Interviewer: What chemical problem does this site pose?

Designer: The target, an HTH cro/C1-type domain-containing protein from Bacteroidota, mixes leucines with polar and charged groups across helices and loops. A nanobody has to cover the greasy parts without leaving buried polar groups unpaired. All structures and outcomes here are computed predictions, with no experimental check.

Interviewer: The target sequence is: MKNDKAIKAFGQRVRDLRNSLLLSQEQLANSADIPLSQVGRIERGEVNVTISTIYALSKALNTPIDKLLPLVD

The starting nanobody, numbered sequentially along its chain, is: QVQLVETGGGLVQPGGSLKLSCAASGSISSLDILGWYRQAPGKQRELVATMLSDGVTRSEDSVKGRFTISRDNAKNTVYLQMNSLKPEDTAVYYCNAKLYSREIIDYWGQGTQVTVSS

Predicted complex (target, then binder):
Amino acid sequence: MKNDKAIKAFGQRVRDLRNSLLLSQEQLANSADIPLSQVGRIERGEVNVTISTIYALSKALNTPIDKLLPLVD
Amino acid sequence: QVQLVETGGGLVQPGGSLKLSCAASGSISSLDILGWYRQAPGKQRELVATMLSDGVTRSEDSVKGRFTISRDNAKNTVYLQMNSLKPEDTAVYYCNAKLYSREIIDYWGQGTQVTVSS
């Protein structure tokens, strides 16, 4: 079962955190060891990310996992 | 609402050291990320170092090994220890704190000038 609302909210959260840290998508991709195109797709809400990707983003964004995951209905 | 005030900037010779302080009006233990940024004349503001609430730190490559972010929760103060200073470190240094909720809330200090020159 795919939760489109959560996927979109997560993507927006990643984008907001990256911008707040003054990081480019390329810098985030390199830090998280994720292809640049995948960062773009994640931020646009086009990817239902794996748990492994969530941990990589948490480290790269210097953000605890409980703050990286958005609140959704 | 958190207010941040930086101190400790000044003029220092190349190779010297400075320790910047950032006093917070509220508890820093409740904030999600603490950080230092800098802006040199004619350049955009850039990230220098960050610290998570659990104490994990990160520094940008250009300052790695030379600058250390730390904090003292009892004093509600964040520090930046700057060693082996170079002229290219000359900038206004800003303290930042973030609170992550539905939105990211940023708190900024006014900045303190650091000048590295002989």

What does the first trial, Thr50Asn/Ile104Val, do?

Designer: It is predicted to bind worse. In the starting design, Thr50 in CDR2 hydrogen-bonds to target Asn62, and Ile104 in CDR3 lies against target Asp16, Leu17 and Ser20. The variant has no reliable pose, and either edit could be responsible.

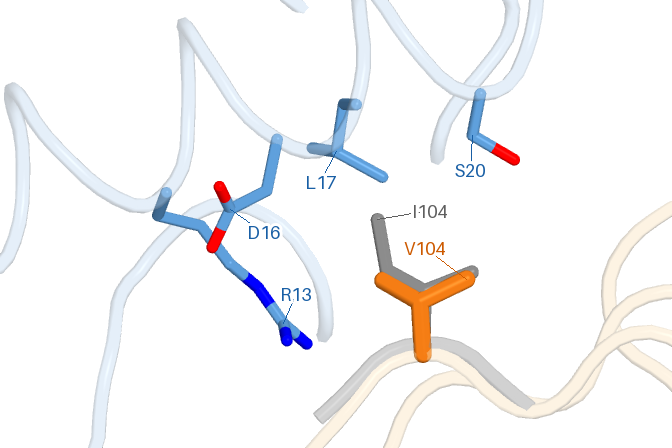
Ile104Val, laid onto the earlier pose, near target Arg13, Asp16, Leu17 and Ser20, with the old side chain gray, the new orange and the target's residues blue. These views use one predicted model apiece and draw its polar contacts as dashes; the discussion ignores those that don't recur across predictions.

Interviewer: And Lys98Ser?

Designer: Predicted binding is worse. Lys98 in CDR3 hydrogen-bonds to both the backbone and side chain of target Ser20. Serine is probably too short to do that, and no dependable pose emerges.

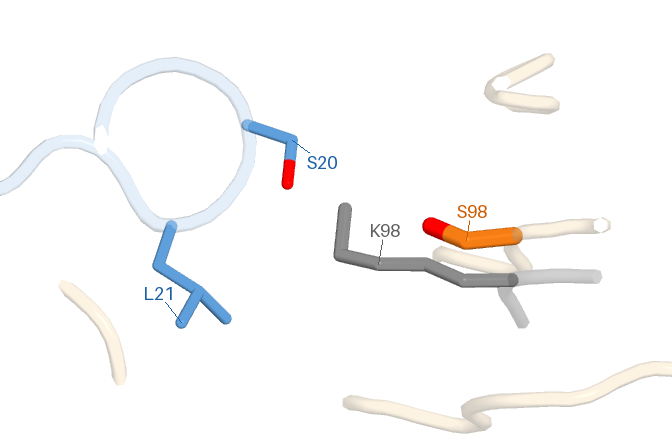
Lys98Ser beside target Ser20 and Leu21.

Interviewer: What about Tyr100Glu/Arg102Met?

Designer: This pair is predicted to bind worse, with an uncertain pose. In CDR3, Tyr100 rests on target Leu17, Thr63 and Lys67, while Arg102 only grazes target Arg13. A charge beside that leucine may be costly, though the edits aren't separated.

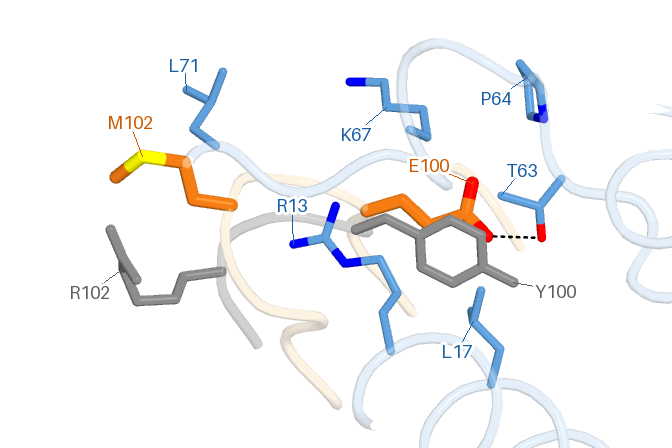
Tyr100Glu/Arg102Met near target Arg13, Leu17, Thr63 and Lys67.

Interviewer: How does Lys98Asp fare?

Designer: Worse, by prediction, and again without a trustworthy pose. Aspartate is short and cannot donate the hydrogen bonds lysine offers target Ser20.

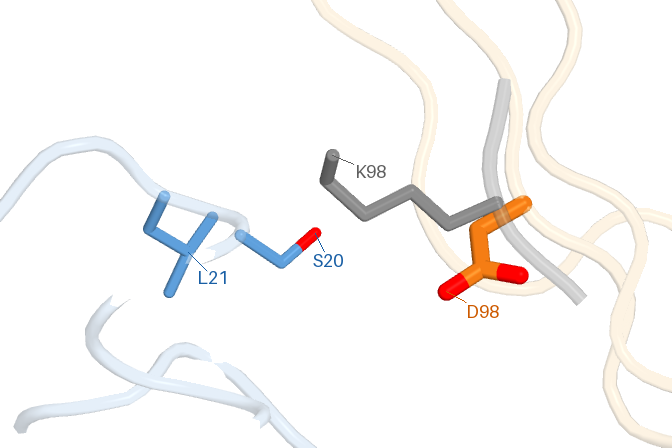
Lys98Asp, laid onto the earlier pose, beside target Ser20 and Leu21.

Interviewer: And Lys98Arg/Tyr100Asn?

Designer: It is expected to bind worse and has no clear placement. Arginine keeps the charge but changes the shape near target Ser20, while asparagine removes the ring from target Leu17. Either could matter, so the starting sequence remains the working design.

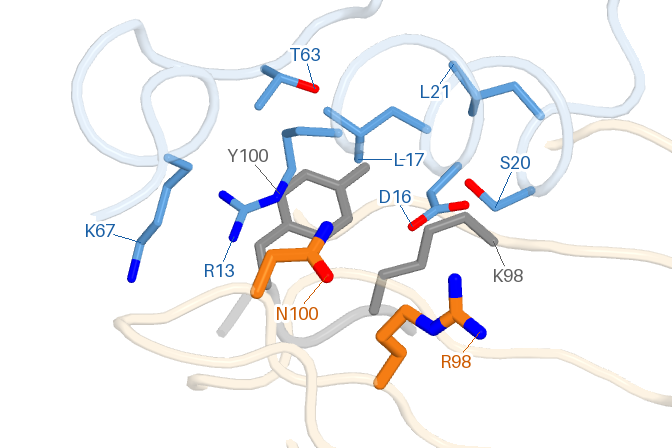
Lys98Arg/Tyr100Asn near target Leu17, Ser20, Thr63 and Lys67.

Interviewer: What happens with Glu103Gly?

Designer: Predicted binding is about the same. Neither residue makes a lasting target contact from this CDR3 position, and the edit isn't kept.

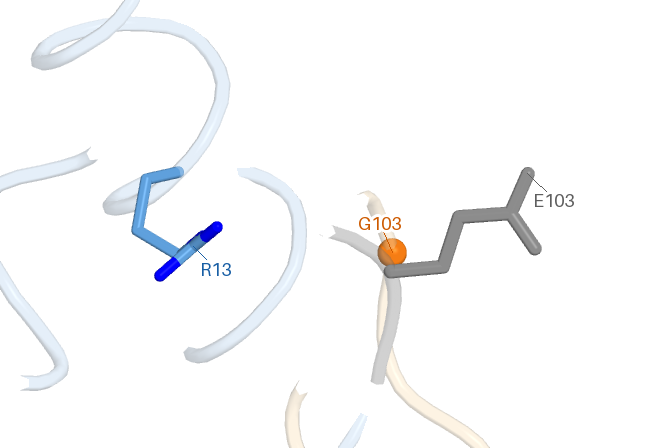
Glu103Gly with target Arg13.

Interviewer: And Tyr100Phe?

Designer: It is predicted to bind better and becomes the working design. The ring keeps target Leu17, Thr63 and Lys67 and adds Arg13, perhaps fitting more easily without a hydroxyl to satisfy. The binder's Ile33 and Leu52 gain target Thr63, and its Arg102 backbone bonds to target Arg13, although its Ile104 leaves target Ser20.

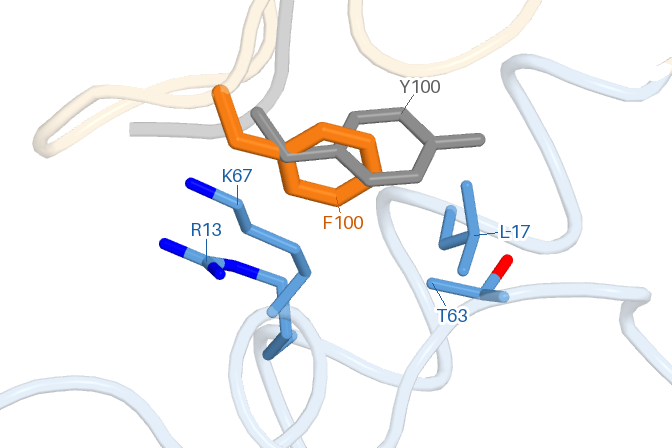
Tyr100Phe among target Arg13, Leu17, Thr63 and Lys67.

Interviewer: What does Leu52Ile/Asp106Tyr give?

Designer: The prediction is worse binding. Leu52 in CDR2 covers target Asn62, Thr63 and Pro64, whereas isoleucine meets Leu21 and Asn62. In CDR3, binder position 106 switches its hydrogen bond from target Ser20 to Asp16. The nanobody shifts, pulling its framework Tyr37 off target Leu21 and Leu22, which may be the cost.

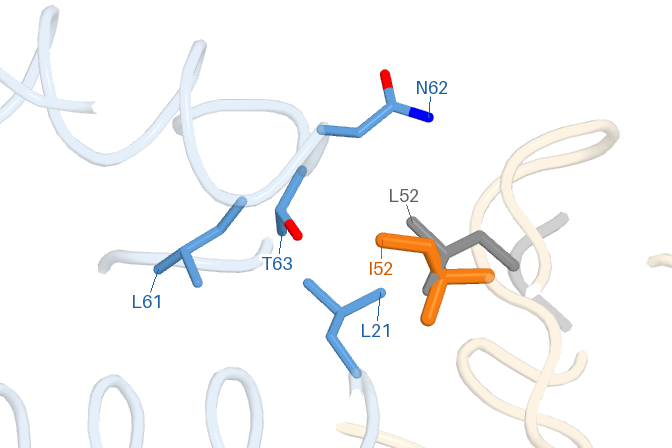
Leu52Ile near target Leu21, Asn62 and Thr63, with the old binder laid onto the new pose.

Interviewer: And Asp32Gln/Met51Ser?

Designer: Predicted binding hardly changes, and neither edit is kept. Glutamine in CDR1 still touches target Lys67 without aspartate's salt bridge, suggesting that the charge pair is dispensable here. Binder position 51 in CDR2 only brushes target Asn62 either way.

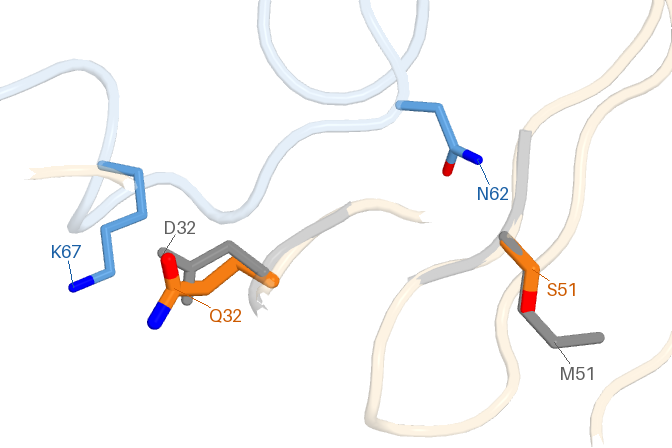
Asp32Gln/Met51Ser near target Asn62 and Lys67.

Interviewer: How about Arg58Ile/Asp106His?

Designer: That variant is predicted to bind worse. Arg58 in CDR2 bonds to the backbone of target Ala60 and touches Asn62. Isoleucine cannot make that bond and meets target Leu21, while histidine bonds to target Asp16 instead of Ser20. In the shifted pose, the binder's Thr50 loses its bond to target Asn62.

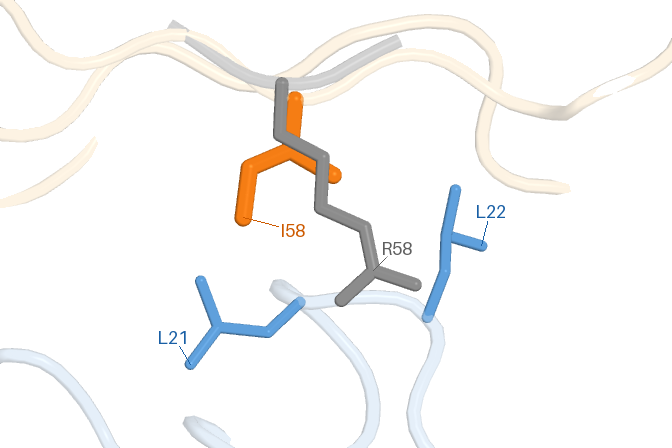
Arg58Ile near target Leu21 and Leu22, with the old binder laid onto the new pose.

Interviewer: And Thr50Val/Phe100Trp?

Designer: Binding is modelled as worse. Valine lacks threonine's hydroxyl, so it gives up the bond to target Asn62 and rests on Leu21. The bulkier tryptophan loses target Thr63 but gains a backbone bond to Lys67. The pose moves, and the binder's Tyr37 leaves target Leu21 and Leu22.

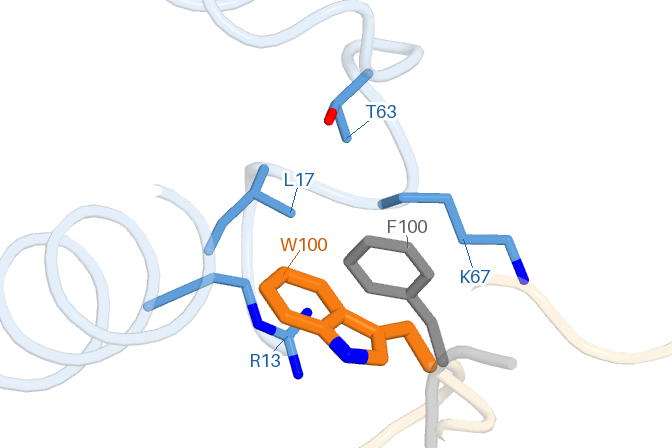
Phe100Trp among target Arg13, Leu17, Thr63 and Lys67.

Interviewer: What comes of Val56Leu/Ser101Asp?

Designer: It is predicted to bind worse. Leucine in CDR2 makes fuller contact with target Asn62, and aspartate in CDR3 retains serine's backbone bond to target Arg13. Those contacts don't explain the result, but the binder shifts and its Tyr37 again loses target Leu21 and Leu22.

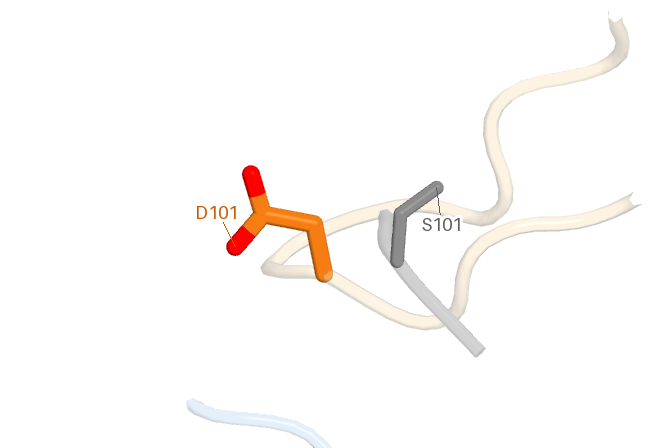
Ser101Asp, with no target residue close enough to draw.

Interviewer: And Leu52Phe/Arg58Thr?

Designer: Worse binding is expected. Phenylalanine touches target Asn62 but loses leucine's hold on Thr63 and Pro64. Threonine, probably too short, replaces none of arginine's contacts, and the binder's framework Arg45 comes off target Leu22. The Tyr100Phe variant is still the working design.

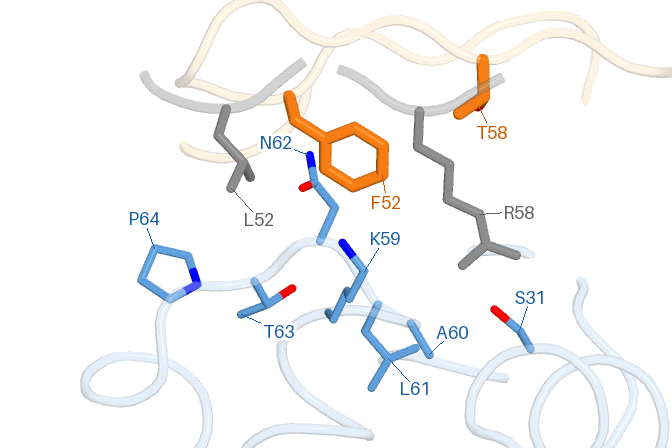
Leu52Phe/Arg58Thr near target Ala60, Asn62, Thr63 and Pro64.

Interviewer: What about Ile33Asn/Leu52Asn?

Designer: This is predicted to bind far better, and both edits carry forward. The binder's Asn52 hydrogen-bonds to target Asn62 while still touching Pro64, and its Val56 backbone also bonds to Asn62. In CDR1, Asn33 gives up isoleucine's contact with target Thr63 and only skims Leu21 and Asn62. Pairing the target's amide plausibly outweighs the lost contacts, including some with target Arg13, but neither edit is tested alone.

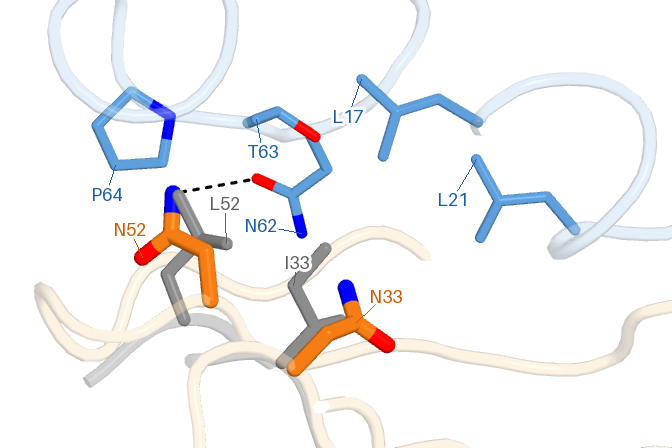
Ile33Asn/Leu52Asn near target Leu21, Asn62, Thr63 and Pro64.

Interviewer: And Asp32Phe/Thr50Ser?

Designer: Predicted binding is far worse. Serine still bonds to target Asn62. The new ring sacrifices the salt bridge to target Lys67 and spreads onto Leu17 and Thr63, both of which the binder's Phe100 loses. Since glutamine is tolerated at binder position 32, competition between the rings seems likelier than the missing charge.

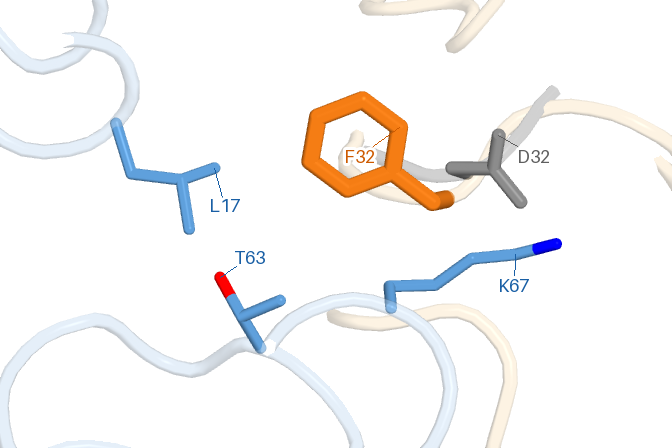
Asp32Phe beside target Leu17, Thr63 and Lys67.

Interviewer: How does Phe100Leu/Asp106Ser do?

Designer: It is predicted to bind better, so both edits join the working design. Leucine keeps target Leu17 and Lys67, drops Thr63 and bonds through its backbone to Arg13. Serine loses aspartate's bond to target Ser20, and the binder's Lys98 loses its bond to that serine's side chain. Meanwhile, binder Leu47 gains target Leu23 and binder Arg102 gains target Leu71. A smaller hydrophobe may let the nanobody settle more closely, though the credit can't be divided.

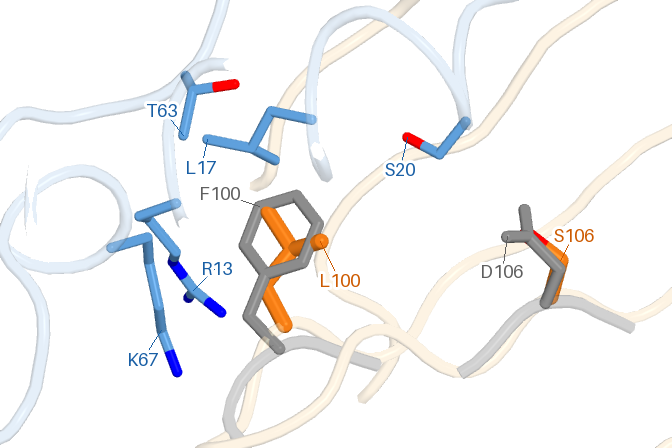
Phe100Leu/Asp106Ser near target Arg13, Leu17, Ser20 and Lys67.

Interviewer: And Asn52Leu/Leu99Lys?

Designer: The pair is expected to bind worse. Leucine regains target Thr63 but cannot hydrogen-bond to Asn62, while binder position 99 in CDR3 has no stable contact before or after. That supports a role for the binder's Asn52, although the added lysine could act indirectly.

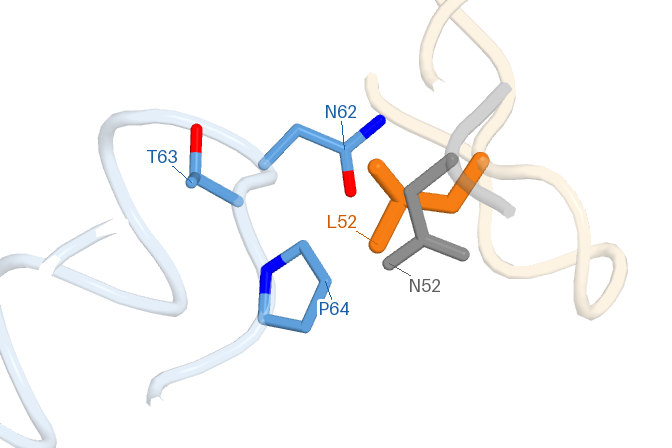
Asn52Leu beside target Asn62, Thr63 and Pro64.

Interviewer: What about Asp54His/Ile104Thr?

Designer: It is predicted to bind worse. Histidine in CDR2 leans on target Pro64, which aspartate scarcely reaches. Threonine bonds to target Asp16 and touches Ser20, but abandons isoleucine's contact with Leu17. The binder's Arg102 also loses target Leu71 and its salt bridge to Asp73. The new hydrogen bonds apparently don't repay those losses.

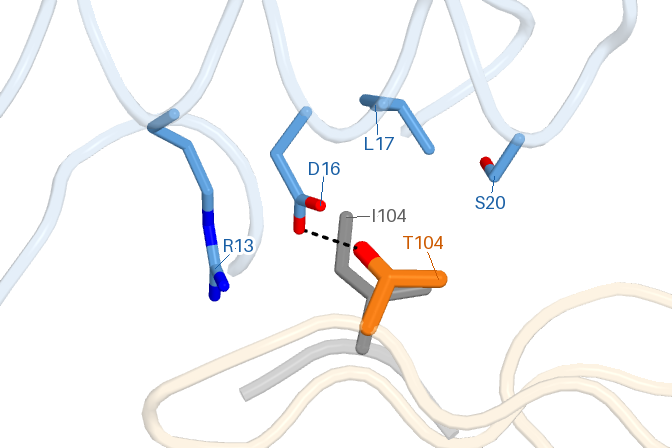
Ile104Thr near target Arg13, Asp16, Leu17 and Ser20.

Interviewer: Which design comes out best overall?

Designer: The one carrying Ile33Asn/Leu52Asn/Tyr100Leu/Asp106Ser. It is predicted to bind far better than the start, with a confidently modelled interface.

Its sequence is: QVQLVETGGGLVQPGGSLKLSCAASGSISSLDNLGWYRQAPGKQRELVATMNSDGVTRSEDSVKGRFTISRDNAKNTVYLQMNSLKPEDTAVYYCNAKLLSREIISYWGQGTQVTVSS

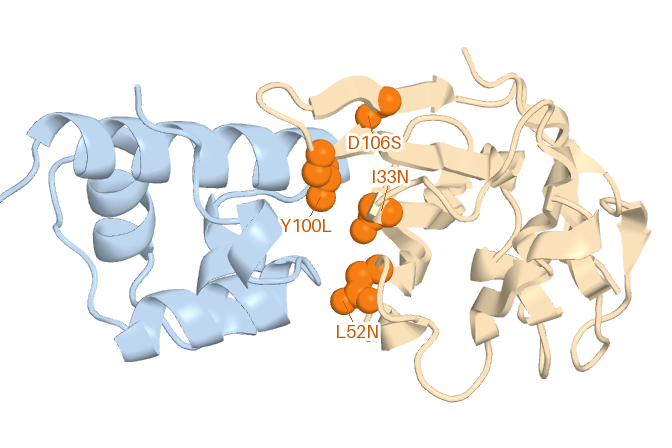
The whole final complex, with the target pale blue, the binder pale orange and side chains that differ from the start as orange spheres.

Interviewer: So what does this target want from a binder?

Designer: The predictions favor hydrogen-bonding partners around target Asn62, supplied by the binder's Thr50, Asn52 and Val56 backbone, with the long Arg58 alongside. Over target Leu17 they favor moderately sized hydrophobes, such as the binder's Leu100 and Ile104. The binder's Lys98 supplies a long donor for the backbone of target Ser20, its Arg102 pairs with target Asp73, and its framework Tyr37, Arg45 and Leu47 cover target Leu21, Leu22 and Leu23.

They disfavor short side chains at binder position 98 and shifts that pull the framework's Tyr37 off those leucines. Less certainly, since these edits come in pairs, they argue against polar residues at binder positions 100 and 104, and against a ring at 32 that competes for target Leu17.